# Editing a minibinder against a Paenibacillaceae O-methyltransferase

A tyrosine stands out at this site on an O-methyltransferase from Paenibacillaceae: its backbone pairs with a strand of the starting minibinder, and it also meets the binder's helix. All structures and changes in binding described here come from computation, not experiment.

Target sequence: MKMDELPLARQVDLAFRQMHKELSMLSDGTVFLQIRNNRIGKFGIRHYDAANWTESGSVRTTGGLTESQRLAFRNMALEAIKRKTWSHGEIQFEFAVRKGLLTATVQYESNYNMAALDPSVVHV

Starting binder: DEIIIEVETKDQKFAIDLFELLEDIMNKLVKESKGKIRYVIRATLYVDEEGNQRFVIKLTVRRVD

Here is the predicted structure of the unmutated complex.
């Protein structure tokens, strides 16, 4: 037991506060959160054009998320994590802002664990 | 052979409840089919400049084999 255990909602809030500056500047990207035992371990933003982003990090024409859009995105991320349908893993949110509209998408898909396969299926 | 179900709502609680229900049902079907059914659920949040929100839940189901 650790004295610094925080409620999950607080952890999500801290992560989004840390990413605040980038989210206000990026017009698209992928936010990732690595979750284990109801805790965020690693988080960040992946941008596919890192070289251009580094050179244009101060570009004033880039439309990032507004404060209300960032808060809505944070709330979506919080709800996605609260589901706990996966005990461990990474959740990714693809986002884009186009003509002032934020679109944020999370995707879940079926998966299998080889150790959980029925032995009769494996031997057949 | 692909089945697509798409639902749009402005009600966040309904969207969350629907997502959870669909995930639970599909996980059971995948298990019962021993992996012959695959699914993807996408949840998309849209937020306009005024802060108005809407949610789209899209379920895609396909048979493997």
């Amino acid at each position: 037991m650790k004295m610094d255990e925080l409620p999950l909602a607080r952890q999500v809030d801290l992560a989004f506060r840390q990413m605040h500056k980038e989210l206000s500047m990026l017009s698209d990207g992928t936010v990732f959160l690595q979750i284990r035992n109801n805790r965020i371990g690693k988080f960040g933003i992946r941008h596919y054009d890192a070289a251009n982003w580094t050179e244009s990090g101060s570009v004033r024409t880039t439309g990032g998320l507004t404060e209300s859009q960032r808060l809505a995105f944070r709330n979506m991320a919080l709800e996605a994590i609260k589901r706990k349908t996966w005990s461990h893993g990474e959740i990714q949110f693809e986002f884009a802002v186009r003509k002032g509209l934020l679109t944020a998408t999370v995707q879940y898909e079926s998966n299998y664990n080889m150790a959980a396969l029925d032995p009769s299926v494996v031997h057949v | 052979d692909e089945i697509i179900i798409e639902v749009e709502t402005k009600d966040q609680k309904f969207a969350i409840d629907l997502f959870e229900l669909l995930e639970d049902i599909m996980n059971k079907l995948v298990k019962e089919s021993k992996g012959k059914i695959r699914y993807v659920i996408r949840a998309t949040l849209y937020v306009d400049e005024e802060g108005n929100q809407r949610f789209v839940i899209k379920l895609t189901v396909r048979r493997v084999d």

That tyrosine is the target's Y108. Along the binder's second strand, Y39, I41, A43, L45 and V47 make backbone hydrogen bonds to target S110, Y108, V106, A104 and L102, respectively. The binder's helix lies against target E79, R83 and Y108. Each mutant edits the working design, the best binder so far, and is compared with it.

## 1. V40→T + Y46→V

The model suggests that V40→T + Y46→V leaves affinity about where it was. On the binder's strand, T40 still touches target Q107 and E109, and V46 still touches L101 and T103. Both new residues are beta-branched and suit strands, which may explain the tolerance. Neither is kept.

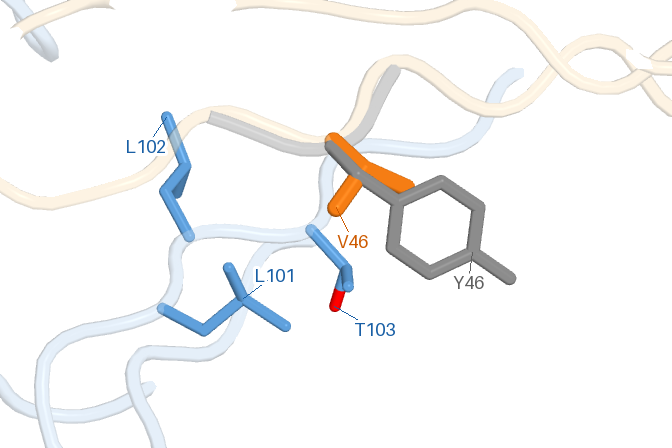
Y46→V beside target L101, L102 and T103, with the old side chain gray, the new one orange and target residues blue. Each close-up shows one of several predicted models, with close polar atoms joined by dashes; the description keeps to bonds found in a majority of the models.

## 2. L45→Q

L45→Q is predicted to perform far worse than the working design. Leucine reaches from the binder's strand to A72 and M76 on a target helix; with glutamine, no reliable binding arrangement emerges. A polar amide probably suits this nonpolar patch poorly. L45 stays.

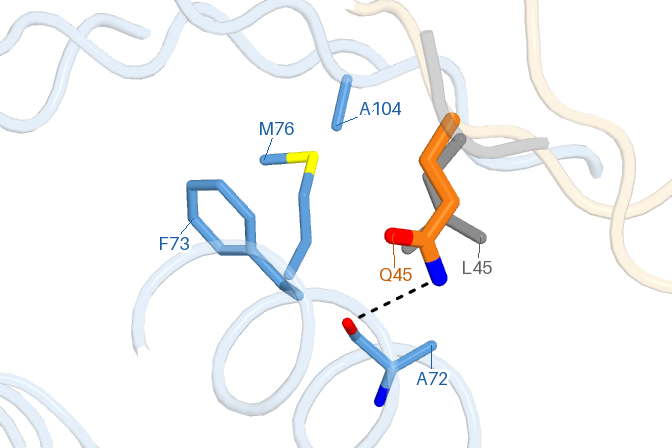
L45→Q with target A72, F73, M76 and A104.

## 3. K34→H + K36→Y

With K34→H + K36→Y, the modelled grip neither tightens nor loosens appreciably. Both loop lysines only graze target Y112, and their replacements find no lasting contact. The working design is unchanged.

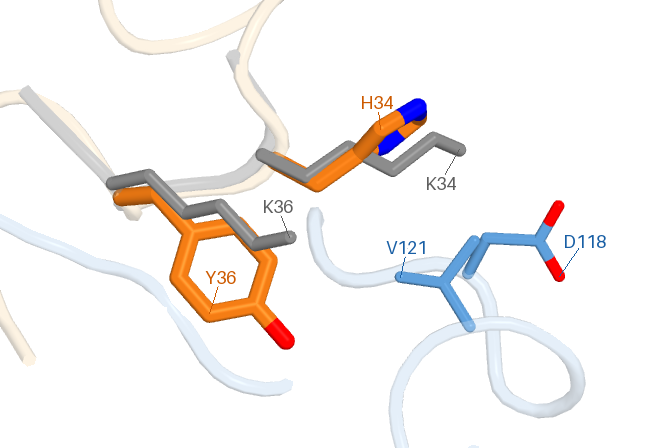
K34→H + K36→Y with target D118 and V121.

## 4. Y39→E + D48→F

Built from the working design, the Y39→E + D48→F mutant is predicted to be much the weaker binder. Y39 lies against target E109 and S110, while D48, at the strand's other end, skims Q69, G100 and L101. The mutant cannot be placed confidently and is dropped. Repulsion between glutamate and target E109 is plausible, but neither edit is tested alone.

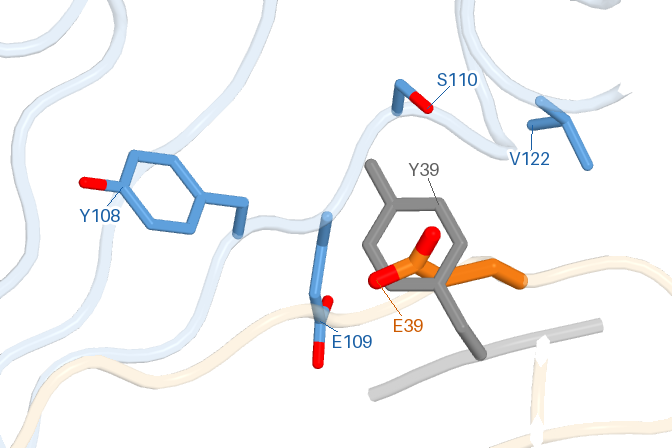
Y39→E with target Y108, E109, S110 and V122.

## 5. K34→M + K36→Q

With K34→M + K36→Q, the computed interaction keeps roughly its strength. These loop positions lose their faint touch on target Y112, while binder R38 gains a hydrogen bond to it. The lysines seem to contribute little, and the edits are set aside.

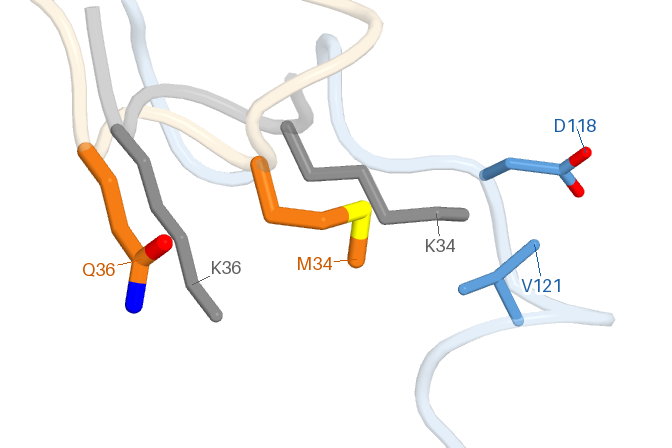
K34→M + K36→Q with target D118 and V121.

## 6. V30→H + V47→F

The V30→H + V47→F mutant's predicted grip is far looser than before. Helix residue V30 only brushes target S110 and Y112, whereas strand residue V47 nestles against Q69, A72 and L102. No dependable complex emerges. Phenylalanine may crowd the strand pairing, though histidine could also be responsible. Both valines stay.

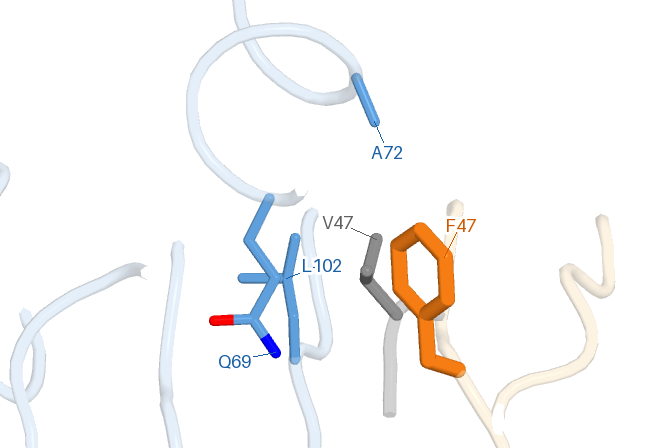
V47→F with target Q69, A72 and L102.

## 7. V40→N + Q53→L

The model suggests that V40→N + Q53→L leaves affinity far lower. Beforehand, V40 rests on target Q107 and E109, and loop residue Q53 on A72; afterward, the binder's placement is uncertain. Asparagine favors strands less than valine or the tolerated threonine, a possible cause that cannot be separated from Q53→L. Both edits are discarded.

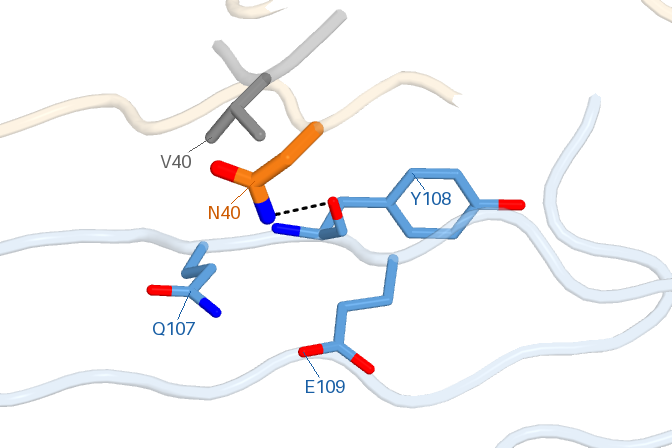
V40→N with target Q107, Y108 and E109.

## 8. Y39→F

Y39→F is predicted to perform better than the working design. Phenylalanine preserves the contacts with target E109 and S110, including the backbone hydrogen bonds, and adds Y108. Binder helix residues E23 and N27 also settle against Y108, with N27 forming a hydrogen bond. Removing the hydroxyl may let strand and helix close around the target's tyrosine. The edit is carried forward.

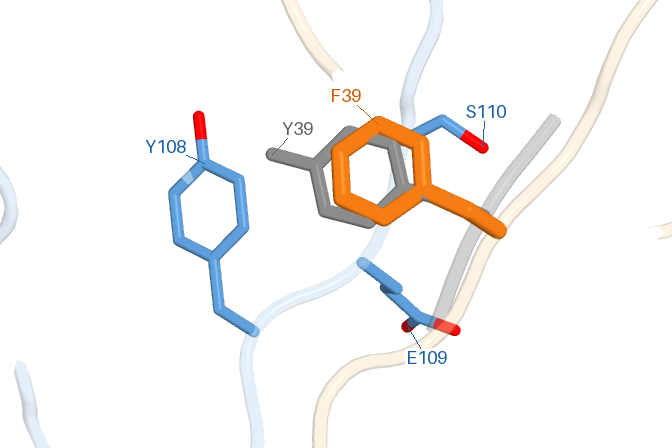
Y39→F with target Y108, E109 and S110.

## 9. Q12→M + D48→Q

With Q12→M + D48→Q, the modelled grip tightens. On the binder's helix, Q12 scarcely reaches target E79, but M12 lies across N75, M76 and E79. Position 48 still only skims Q69, G100 and L101, while binder E49 gains packing and a backbone hydrogen bond with target T66. Methionine's flexible, nonpolar chain plausibly fits the helical surface, although either edit could contribute. Both are kept.

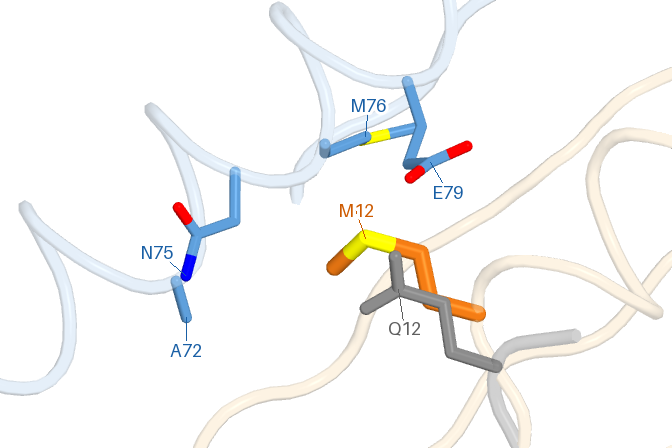
Q12→M with target A72, N75, M76 and E79.

## 10. E23→K + E49→G

Adding E23→K + E49→G to the working design gives a stronger predicted binder. K23 retains glutamate's hydrogen bond to target T85 and its contact with Y108, and adds packing against T85. In the loop, G49 gives up packing against target T66 and G100, keeps its backbone bond to T66, and pairs with G100's backbone. Glycine's flexibility may help extend the strand pairing.

Elsewhere, binder E20 and G35 gain hydrogen bonds to target T85 and Y112, respectively, and V40 gains contact with Q107, while V47 loses packing against A72 and L102. Both edits are kept, their separate effects unknown.

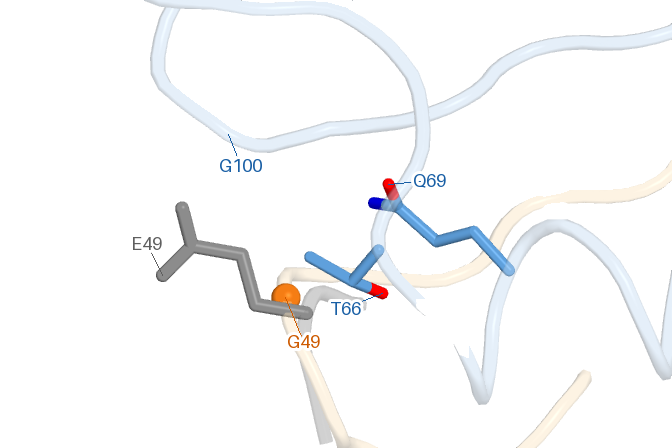
E49→G with target T66, Q69 and G100.

## 11. N27→Y + R42→S

With N27→Y + R42→S, the computed interaction holds about the same strength. Helix position 27 loses its hydrogen bond to target Y108 and now only grazes it. Strand position 42 still touches target Q107 but loses its hydrogen bond there and its contact with T105. New packing between binder I41 and Y108 may compensate. Neither edit is kept.

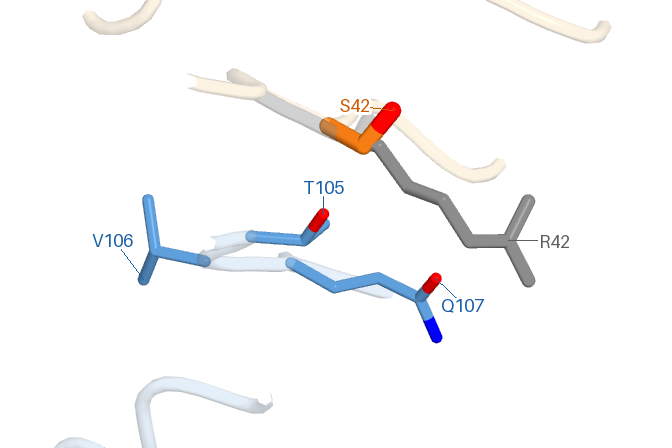
R42→S with target T105, V106 and Q107.

## 12. E50→Y

The E50→Y mutant's expected grip is hardly tighter or looser than before. Loop residue E50 touches target T66 and hydrogen-bonds to S68, which tyrosine merely brushes. Binder E20 also loses its bond to target T85, and L45 its contact with F73. These losses do not explain the even result. E50 stays.

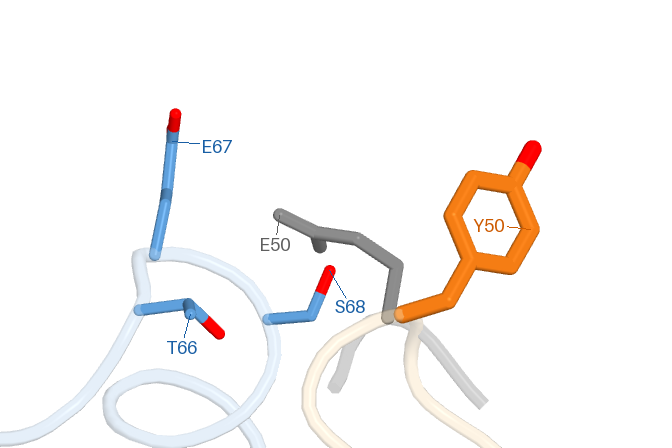
E50→Y with target T66, E67 and S68.

## 13. L45→W + E50→F

The model suggests that L45→W + E50→F leaves affinity much lower. L45 fits among target A72, F73, M76 and A104, and E50 meets T66 and S68; the mutant has no trustworthy placement. Since position 50 tolerates tyrosine, tryptophan's bulk is the likelier problem. Both edits are dropped.

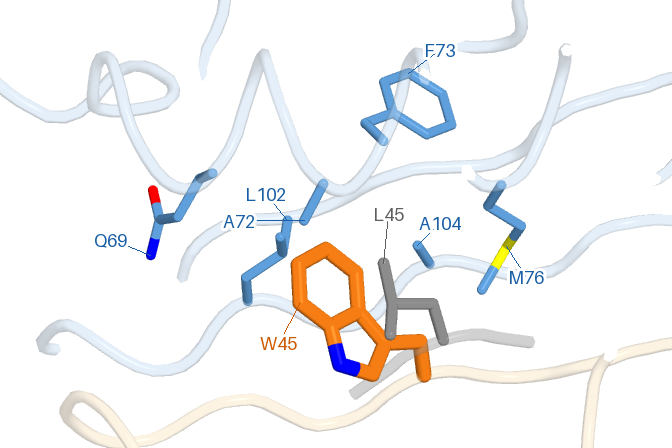
L45→W with target Q69, A72, F73, M76, L102 and A104.

## 14. Q48→L

Q48→L is predicted to perform on par with the working design. At the strand's end, leucine trades hydrogen bonds to the backbone of target K99 and G100 for packing against G100, while still touching L101. Binder K13 and R38 gain hydrogen bonds to target R83 and Y112, and L45 loses F73. The exchanges appear to balance, and Q48 stays.

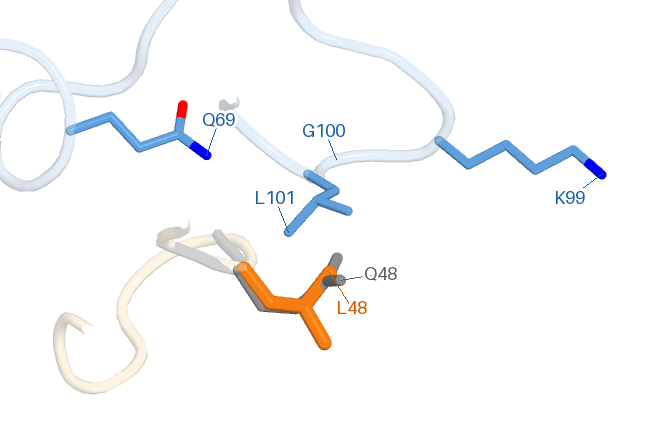
Q48→L with target Q69, K99, G100 and L101.

## 15. I41→L + V47→T

With I41→L + V47→T, the modelled grip is essentially unchanged. Both strand positions keep their backbone pairing, with target Y108 and L102 respectively, and T47 adds packing against L102. Elsewhere, hydrogen bonds form to target T85 and S68 and break at Y112 and K99. Similar side-chain sizes probably preserve the fit. Neither edit is carried forward.

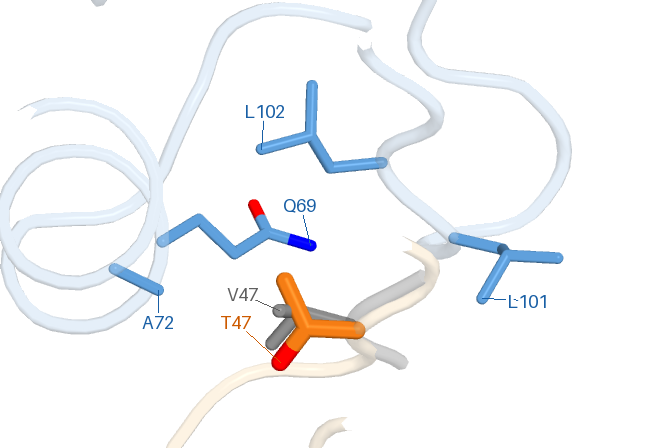
V47→T with target Q69, A72, L101 and L102.

## 16. L45→K

Made from the working design, the L45→K mutant is by far the weaker predicted binder. Leucine's fit against target A72, F73, M76 and A104 gives way to an unresolved complex. Burying a charge among these nonpolar residues is probably costly, so leucine remains.

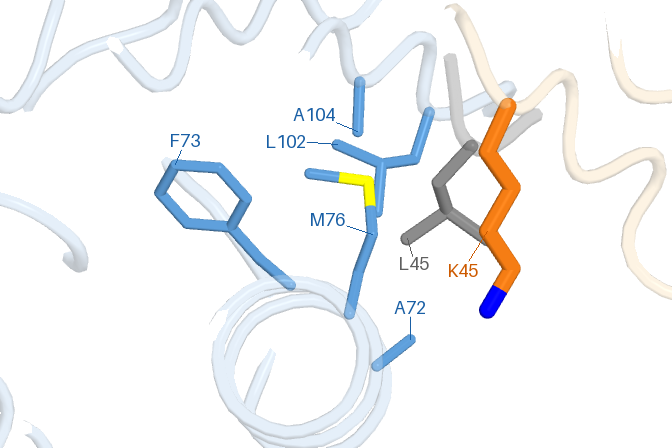
L45→K with target A72, F73, M76, L102 and A104.

## 17. R38→S + E50→T

With R38→S + E50→T, the computed interaction stays about as strong. Strand position 38 exchanges packing against target Y112 for a faint touch on S110, and T50 lacks glutamate's hydrogen bonds to S68. Binder V30 now meets Y112 and G49's backbone bonds to S68, perhaps offsetting the losses. The edits are not kept.

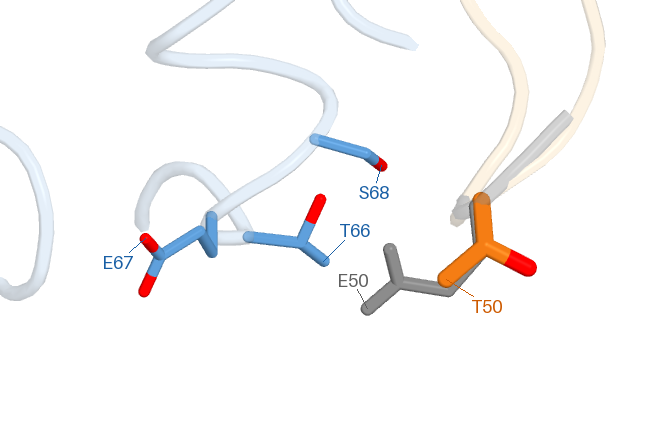
E50→T with target T66, E67 and S68.

## What this target wants

The best design comes from mutant 10 and carries Q12→M + E23→K + Y39→F + D48→Q + E49→G. It is predicted to bind far better than the start, with a confidently modelled interface.

Final binder: DEIIIEVETKDMKFAIDLFELLKDIMNKLVKESKGKIRFVIRATLYVQGEGNQRFVIKLTVRRVD

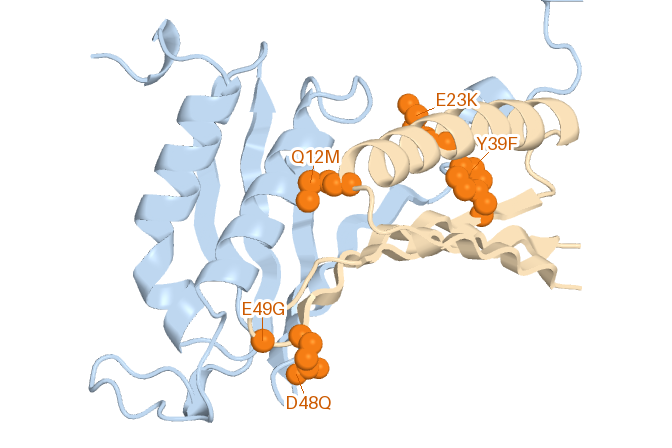
The final complex, with the target pale blue, the binder pale orange and side chains that differ from the start as orange spheres.

The predictions favor a binder strand, positions 39 to 47, paired with target S110 through L102. It needs a medium-sized nonpolar side chain at 45, where leucine far outperforms glutamine and lysine. Phenylalanine at 39, beside target Y108, is the only improvement traced to a single edit. Small beta-branched residues, valine or threonine, suit 40 and 47.

On the binder's helix, the favored design sets M12 against target M76, F19 against W86 and Y108, acidic D17 and E20 by R83, and K23 by T85. In the loop, G49 extends the backbone pairing. M12, K23, Q48 and G49 are each supported only as part of a pair.

Binder positions 34, 36, 38 and 50 accept substitutions with little predicted effect. The predictions argue against polar or charged residues at 45 and, less certainly because the edits are paired, against tryptophan at 45, phenylalanine at 47, glutamate at 39 and asparagine at 40.